Client: My target is the probable FAD-linked sulfhydryl oxidase FPV093 from fowlpox virus: MDPRYWGSSFWIVIFIIITKFKHDIETCKRHLYNICKALPCAECKDHALQAIQKNNIMSSNDINYIYFFFISLYNNLVFNPERCIDIKKVKKLI
The starting design is an antibody Fv: VH: QITLKESGPTLVKPTQTLTLTCTFSGFSLSSPNQIVSWIRQPPGKALEWLASILSDDFKAYNPSLKSRLTVTKDTSKNQVVLTMTNMDPVDTATYYCARVRNFYFDYWGQGTLVTVSS VL: DIQMTQSPSSLSTSVGDRVTITCRASQDIFSYLAWYQQKPGKAPKLLIYDATTLQSGVASRFSGSGSGTDFTFTISSLQPEDVATYFCQQSALLPLTFGQGTKLEIK

Backbone model:
């Protein structure tokens, strides 16, 4: 499945999780891992899970490094330069 | 004390490949949670983020330049290397390397001006 | 990409004056915004991060406010050493993007 179809929803969910759980990093990481497991593109899922493992994300205690990693992962998965981010949904959840 | 310094050619011809090296001290990319980035500034214009490399070799590139950029690291030398292919006069800029802390560039190299002309 | 628009593009004012520079994001960036100072021929210097937090070692006359799309940078009393270009940067989404800058001079 084309990352452009689901890509902006993926970023919104990552952003919501990090914003909501920035003070509970272990829960934050577990949710982010599970969101990657649920990616609808099998190749994108495998790439995301391998990147998390290779980069020791589950061992990090730096929320800002974790966020930078996930916005970088999103950037690497999306080839379309146009990005639709529904910030209003993120605001409602914070 | 944290320092970064850019090195490489200051003049390149159109179509050539630019290779810049960032040598840093006071931190190491073998330490967890470290990020080094490349940023450029054309004369009189806004800064433009080019690429970042994370301590575990994860990389991110500006999508508008992705096909022309490669960033690599040599952890033993405390170096990060930027390669940019097919240089054009519009790529004339000061090139900086900087450390990312908390999403922001807290330490910058002095910059190196790269001029692209015949 | 998130566009960052600064206003004004240049400003000339007197020592002791209050200086205000604004930055607007093309979409909501929450508080993921930094302000930098850049003097001629020098690398940028981080002044404010997370929209409002003063970087260590930065003079207290500098401040930032705002969230969402509209942000303000203030110098409470301009000093001669504050002559520089000031610009904002968003870190909510890659590519990281910068404002075009505001050149501040003393008349």
């Amino acid at each position: 499945m084309d990352p452009r179809y689901w890509g902006s929803s993926f970023w919104i969910v990552i952003f919501i999780i990090i914003t909501k759980f920035k003070h509970d990093i272990e829960t934050c990481k577990r949710h982010l891992y599970n969101i990657c497991k649920a990616l609808p593109c099998a190749e994108c899922k495998d790439h995301a899970l391998q990147a998390i493992q290779k980069n020791n994300i589950m061992s990090s205690n730096d929320i800002n490094y974790i966020y930078f990693f996930f916005i970088s992962l999103y950037n690497n998965l999306v080839f379309n330069p146009e990005r639709c981010i529904d910030i209003k949904k993120v605001k409602k959840l914070i | 004390q944290i320092t970064l310094k850019e090195s490489g050619p200051t003049l390149v011809k159109p179509t050539q490949t630019l290779t810049l090296t960032c040598t840093f001290s006071g931190f190491s990319l073998s330490s967890p949670n470290q990020i080094v980035s490349w940023i450029r500034q054309p004369p009189g214009k806004a800064l433009e983020w080019l690429a970042s490399i994370l301590s575990d070799d994860f990389k991110a590139y500006n999508p508008s330049l992705k096909s022309r950029l490669t960033v690599t690291k040599d952890t033993s030398k405390n170096q990060v290397v930027l390669t940019m292919t097919n240089m054009d006069p519009v790529d004339t800029a000061t090139y900086y390397c900087a450390r990312v802390r908390n999403f922001y560039f807290d330490y910058w190299g002095q910059g190196t001006l790269v001029t692209v002309s015949s | 990409d998130i566009q960052m628009t600064q206003s004004p593009s240049s400003l000339s004012t007197s020592v002791g004056d209050r200086v205000t520079i604004t930055c607007r994001a093309s979409q909501d960036i929450f508080s993921y915004l930094a302000w930098y100072q850049q003097k001629p021929g020098k690398a940028p210097k981080l002044l404010i991060y997370d929209a409002t937090t003063l970087q260590s070692g930065v003079a207290s006359r500098f401040s930032g406010s705002g969230s969402g799309t509209d942000f303000t940078f203030t110098i409470s009393s301009l000093q001669p050493e504050d002559v520089a270009t000031y610009f904002c940067q968003q870190s909510a989404l890659l590519p990281l993007t910068f404002g075009q800058g505001t050149k501040l001079e003393i008349k």
How does it sit?

Consultant: It covers a mostly helical patch. With each chain numbered sequentially, heavy Ile35, Leu54 and Phe58 together cover target Tyr65, Phe68 and Phe69, while heavy Phe103 meets target Asn64 and Tyr67. Light Phe30, Tyr32, Leu93 and Leu94 extend across target Trp11, Phe15, Ile71 and Tyr74. The structures, and every verdict on binding, are computed rather than measured.

Client: Taking that as the working design, what do heavy Asn33Ser and Asp56Asn do?

Consultant: They are predicted to be tolerated. Ser33 loses the hydrogen bond to target Ser60, while Asn56 adds bonds to target Asn55 and Tyr65, so the effects may cancel. Only improvements are carried forward, and the working design stays.

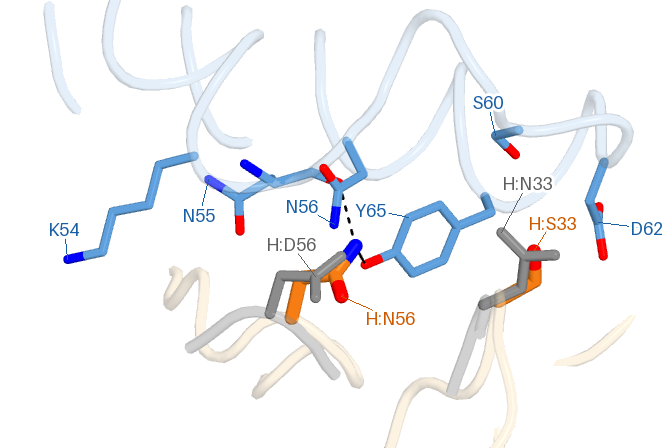
Heavy Asn33Ser and Asp56Asn, old side chains gray and new ones orange, with target Asn55, Ser60 and Tyr65 in blue. The close-ups each come from a single predicted structure, whose polar contacts are dashed; the text counts only contacts that most of the models share.

Client: And heavy Asn33Val with Ser52Ala?

Consultant: Predicted affinity falls sharply. Valine cannot supply the side-chain bond to target Ser60, and alanine removes a hydroxyl beside target Phe68. The mutant has no reliable pose, so neither loss is an established cause.

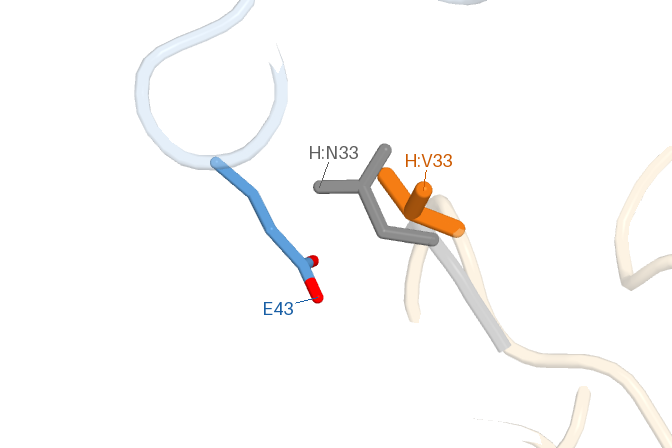
Heavy Asn33Val and target Glu43, with the earlier binder overlaid on the mutant's pose.

Client: What about heavy Asn33Ser with light Leu94Met?

Consultant: That pair is predicted to impair binding. Branched Leu94 rests against target Ile71, Ser72 and Asn75, where flexible methionine may fit less well. However, the new contacts are uncertain, and Ser33 could also be costly without Asn56.

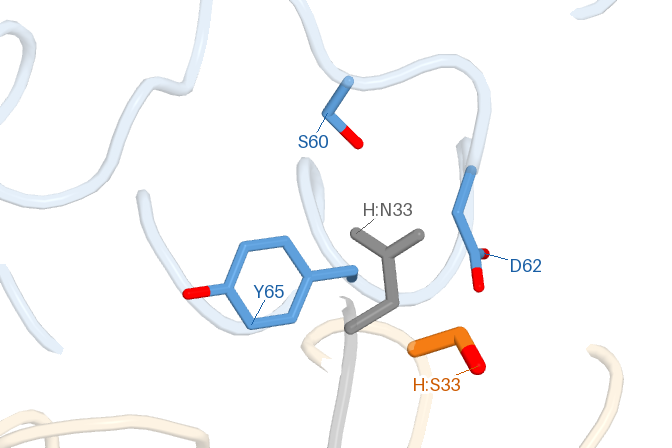
Heavy Asn33Ser with target Ser60, Asp62 and Tyr65.

Client: How do heavy Phe58Asn and light Leu94Gln fare?

Consultant: Predicted affinity is about level, but the antibody sits differently. The old hydrophobic side chains flank target Ser72, whereas Asn58 bonds to target Asn80 and Gln94 to the backbone of target Phe79. This says little about polar residues in the original pose, and neither is kept.

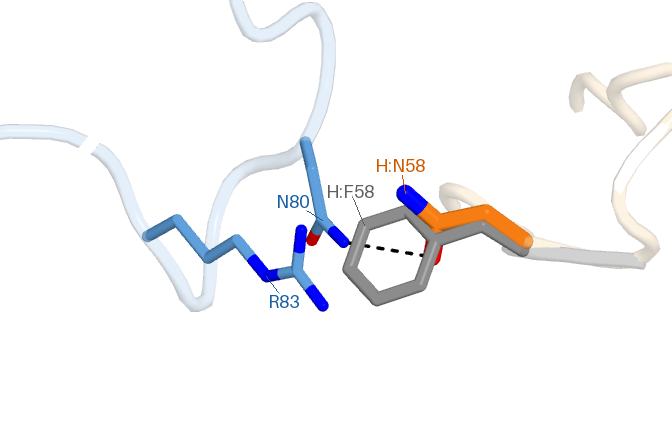
Heavy Phe58Asn with target Asn80 and Arg83, the earlier binder overlaid on the mutant's pose.

Client: Light Tyr32Asn with Leu93Phe?

Consultant: The combination is predicted to be very damaging. Tyr32 lies against target Phe15 and Tyr67, and Leu93 against target Trp11 and Tyr74. Phenylalanine may be too bulky for the latter site, though no dependable structure shows it.

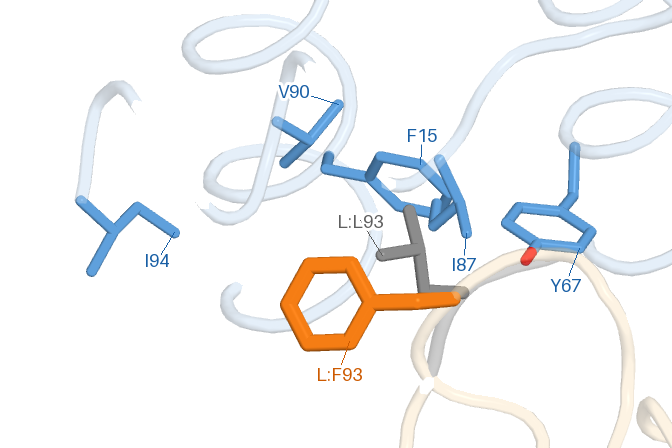
Light Leu93Phe with target Phe15, Tyr67 and Ile87, the earlier binder overlaid on the mutant's pose.

Client: What happens with heavy Gln34Met and light Ala92Tyr?

Consultant: Predicted binding hardly changes, so the working design stands. Either residue at 34 only grazes target Tyr65. Tyr92 retains the backbone bond to target Tyr67, touches Phe15 and bonds to Trp11, and heavy Asp57 gains a salt bridge to target Lys54. Losses may offset this, including the heavy Asn33 bond to target Ser60 and the heavy Leu54 contact with target Tyr65.

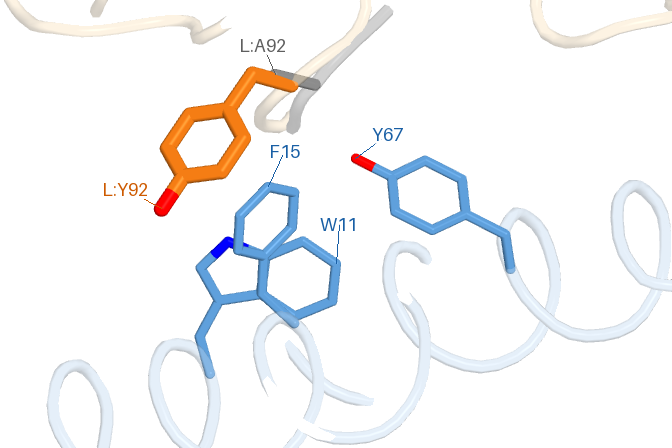
Light Ala92Tyr with target Trp11, Phe15 and Tyr67.

Client: And heavy Gln34Phe and Ser52Phe with light Ala92Leu?

Consultant: They are predicted to impair binding severely. All three add bulk, and since little Ser52 already touches target Phe68, a ring there might clash. The mutant cannot be placed reliably enough to tell.

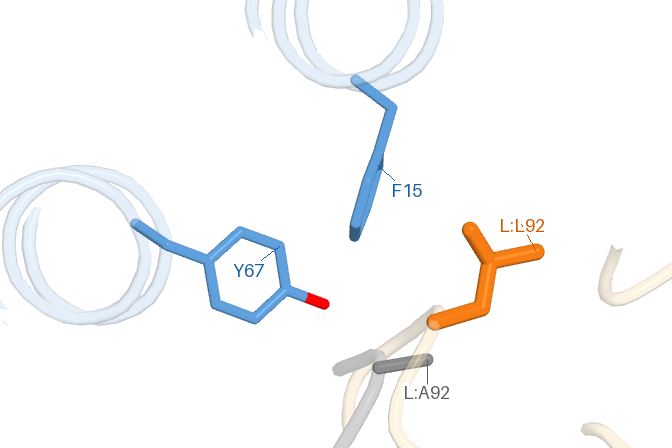
Light Ala92Leu with target Phe15 and Tyr67.

Client: Heavy Leu54Ala with light Phe30Val?

Consultant: Predicted affinity falls a long way. Leu54 covers target Tyr65, Phe68 and Phe69, and Phe30 meets target Phe15. Smaller side chains plausibly bury less of both aromatic patches, although the new arrangement is unclear.

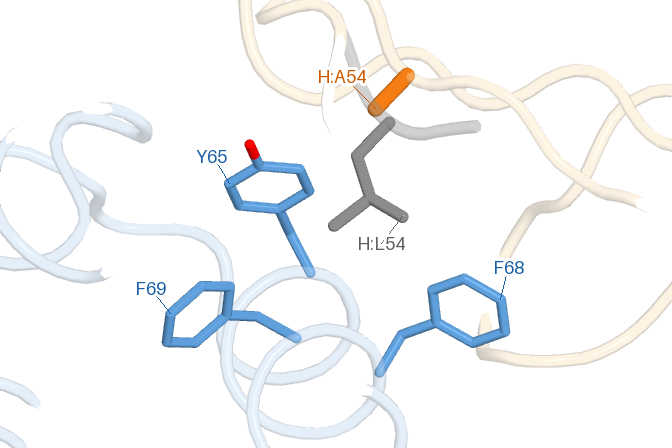
Heavy Leu54Ala with target Tyr65, Phe68 and Phe69.

Client: How about heavy Phe58Tyr with light Tyr32Ile?

Consultant: This mutant is predicted to be highly damaging, and its pose is uncertain. Phe58 sits among target Ala51, Phe69 and Leu73, where an added hydroxyl might lack room or a partner. Replacing the ring beside target Phe15 and Tyr67 with isoleucine could also contribute.

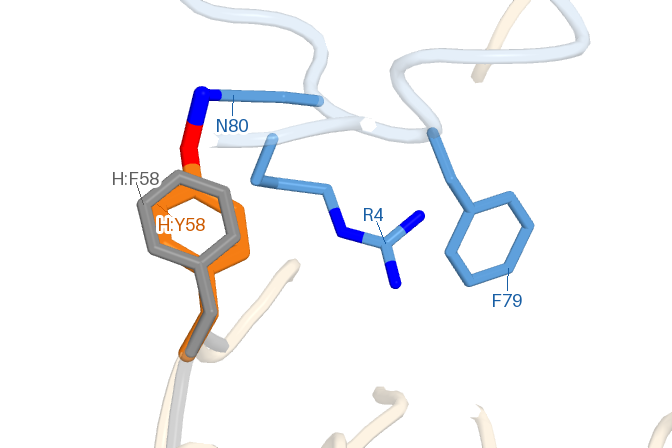
Heavy Phe58Tyr with target Arg4, Phe79 and Asn80, the earlier binder overlaid on the mutant's pose.

Client: What do heavy Asn33Trp and Asp56Ser do?

Consultant: They are predicted to improve binding, and both enter the working design. Trp33 gives up the bond to target Ser60 but spreads over target Asn56, Ser59, Ser60, Asp62 and Tyr65. Where heavy Asp56 only touches target Asn55, serine hydrogen-bonds to both Asn55 and Tyr65. A small neutral hydroxyl may suit this polar rim, but the two contributions cannot be separated.

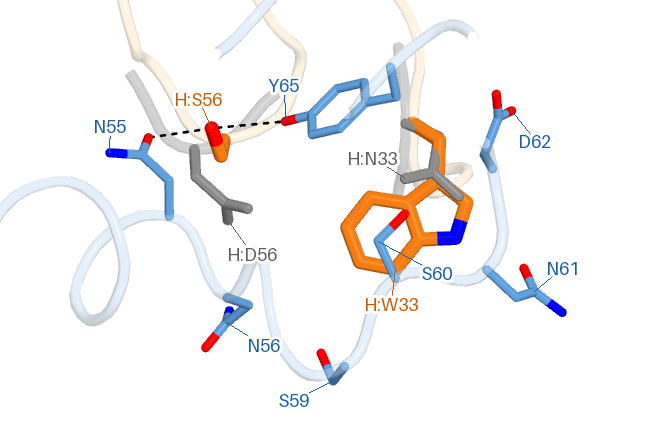
Heavy Asn33Trp and Asp56Ser with target Asn55, Ser59, Ser60, Asp62 and Tyr65.

Client: Heavy Leu54Tyr with light Leu94Asn?

Consultant: There is a large fall in predicted affinity. Tyrosine may crowd the aromatic cluster around target Phe68, while asparagine offers target Ile71 less hydrophobic surface. Without a trustworthy pose, both ideas are inferences.

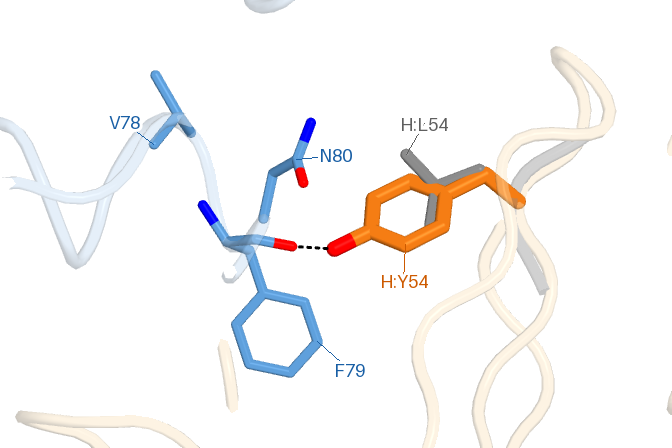
Heavy Leu54Tyr with target Val78, Phe79 and Asn80, the earlier binder overlaid on the mutant's pose.

Client: And heavy Phe103Leu with light Tyr32Asn and Leu93Ile?

Consultant: The trio is predicted to be advantageous and joins the working design. Leu103 still meets target Asn64 and Tyr67, trading Ile63 for Phe68. Ile93 keeps target Trp11 and Tyr74, while Asn32 leaves target Tyr67 and only brushes Phe15. Light Ala92 also regains a backbone bond to target Tyr67, though some other backbone bonds disappear. Tyr32 is thus dispensable here, which casts suspicion on Phe93 in the earlier Tyr32Asn mutant.

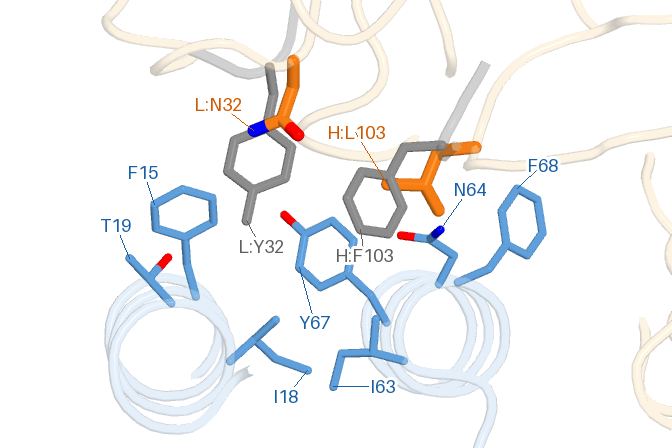
Heavy Phe103Leu and light Tyr32Asn with target Phe15, Asn64, Tyr67 and Phe68.

Client: What about heavy Gln34Val, Ser56Gln and Asn102His?

Consultant: Together they are predicted to impair binding greatly. Gln34 is peripheral, but Ser56 bonds to target Asn55 and Tyr65, and Asn102 to target Asn64. Larger polar replacements may miss that geometry, though their contacts are unresolved.

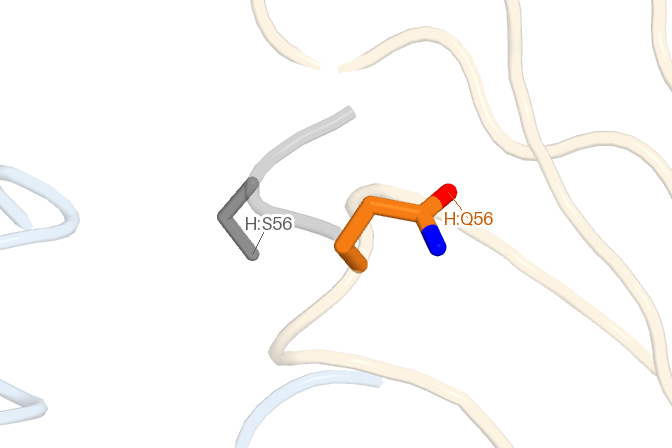
Heavy Ser56Gln, with the earlier binder overlaid on the mutant's pose.

Client: Heavy Trp33Asn with Ala60Thr?

Consultant: Predicted affinity rises, and the working design takes both mutations. Restored Asn33 exchanges broader packing for its bond to target Ser60. Thr60 keeps alanine's contact with target Ser72 and adds hydrogen bonds to Asn75 and Asn76. Its hydroxyl is a plausible source of the gain, but no mutant isolates it.

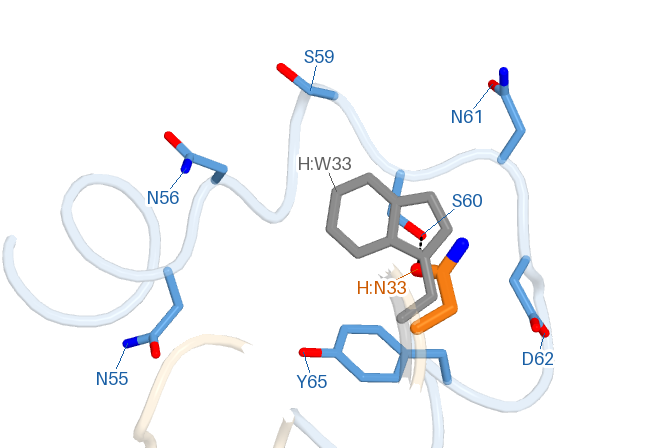
Heavy Trp33Asn with target Ser59, Ser60, Asp62 and Tyr65.

Client: How do heavy Asp57His and Leu103Tyr fare with light Ile93Trp?

Consultant: They are predicted to be severely damaging. Asp57 scarcely reaches target Asn55, whereas Leu103 lies against target Tyr67 and Phe68, and Ile93 against target Trp11 and Tyr74. Large rings may overfill those sites, though position 103 does accommodate phenylalanine and this mutant's pose is doubtful.

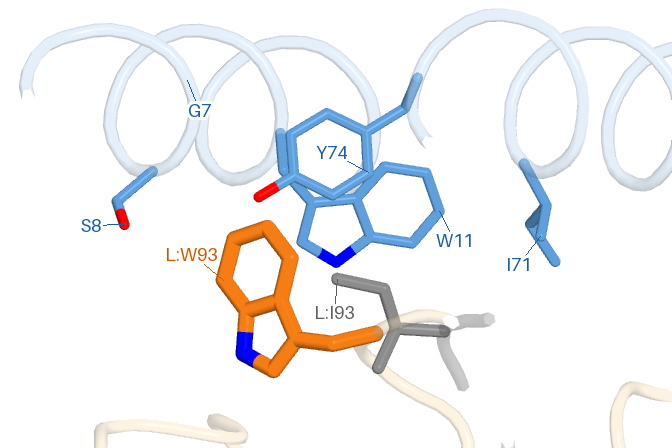
Light Ile93Trp with target Trp11, Ile71 and Tyr74.

Client: And light Phe30Ser with Ser91Tyr?

Consultant: Predicted affinity falls. Phe30 covers target Trp11 and Phe15, but serine only skims Phe15. Tyr91, like the serine it replaces, makes marginal contact with target Tyr67, so lost aromatic packing seems the likelier cause.

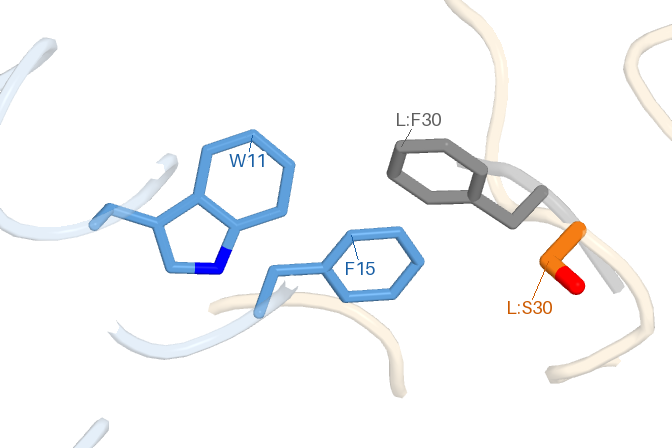
Light Phe30Ser with target Trp11 and Phe15.

Client: Which design ranks highest overall?

Consultant: The working design, which differs from the start by heavy Asp56Ser, Ala60Thr and Phe103Leu and light Tyr32Asn and Leu93Ile. It has a confidently modelled interface and far better predicted binding than the start. Its sequence is: VH: QITLKESGPTLVKPTQTLTLTCTFSGFSLSSPNQIVSWIRQPPGKALEWLASILSSDFKTYNPSLKSRLTVTKDTSKNQVVLTMTNMDPVDTATYYCARVRNLYFDYWGQGTLVTVSS VL: DIQMTQSPSSLSTSVGDRVTITCRASQDIFSNLAWYQQKPGKAPKLLIYDATTLQSGVASRFSGSGSGTDFTFTISSLQPEDVATYFCQQSAILPLTFGQGTKLEIK

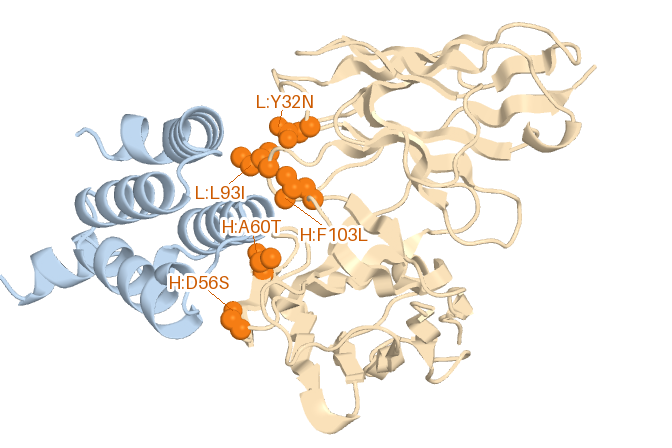
The final complex, target pale blue and binder pale orange, with side chains that differ from the start as orange spheres.

Client: So what does this target want from a binder?

Consultant: The predictions favor moderately sized hydrophobic side chains over its aromatic helical surface. Heavy Ile35, Leu54, Phe58 and Leu103 cover the region from target Tyr65 to Leu73, and light Phe30, Ile93 and Leu94 cover target Trp11, Phe15, Ile71 and Tyr74. Around that core they favor short, neutral hydrogen-bonding groups: heavy Asn33 for target Ser60, Ser56 for target Asn55 and Tyr65, Thr60 for target Asn75 and Asn76, and Asn102 for target Asn64.

They disfavor shrinking heavy Leu54 or light Phe30, and putting aromatic rings at heavy 52, heavy 54 or light 93. Because every mutant combines mutations, each of these preferences is an inference.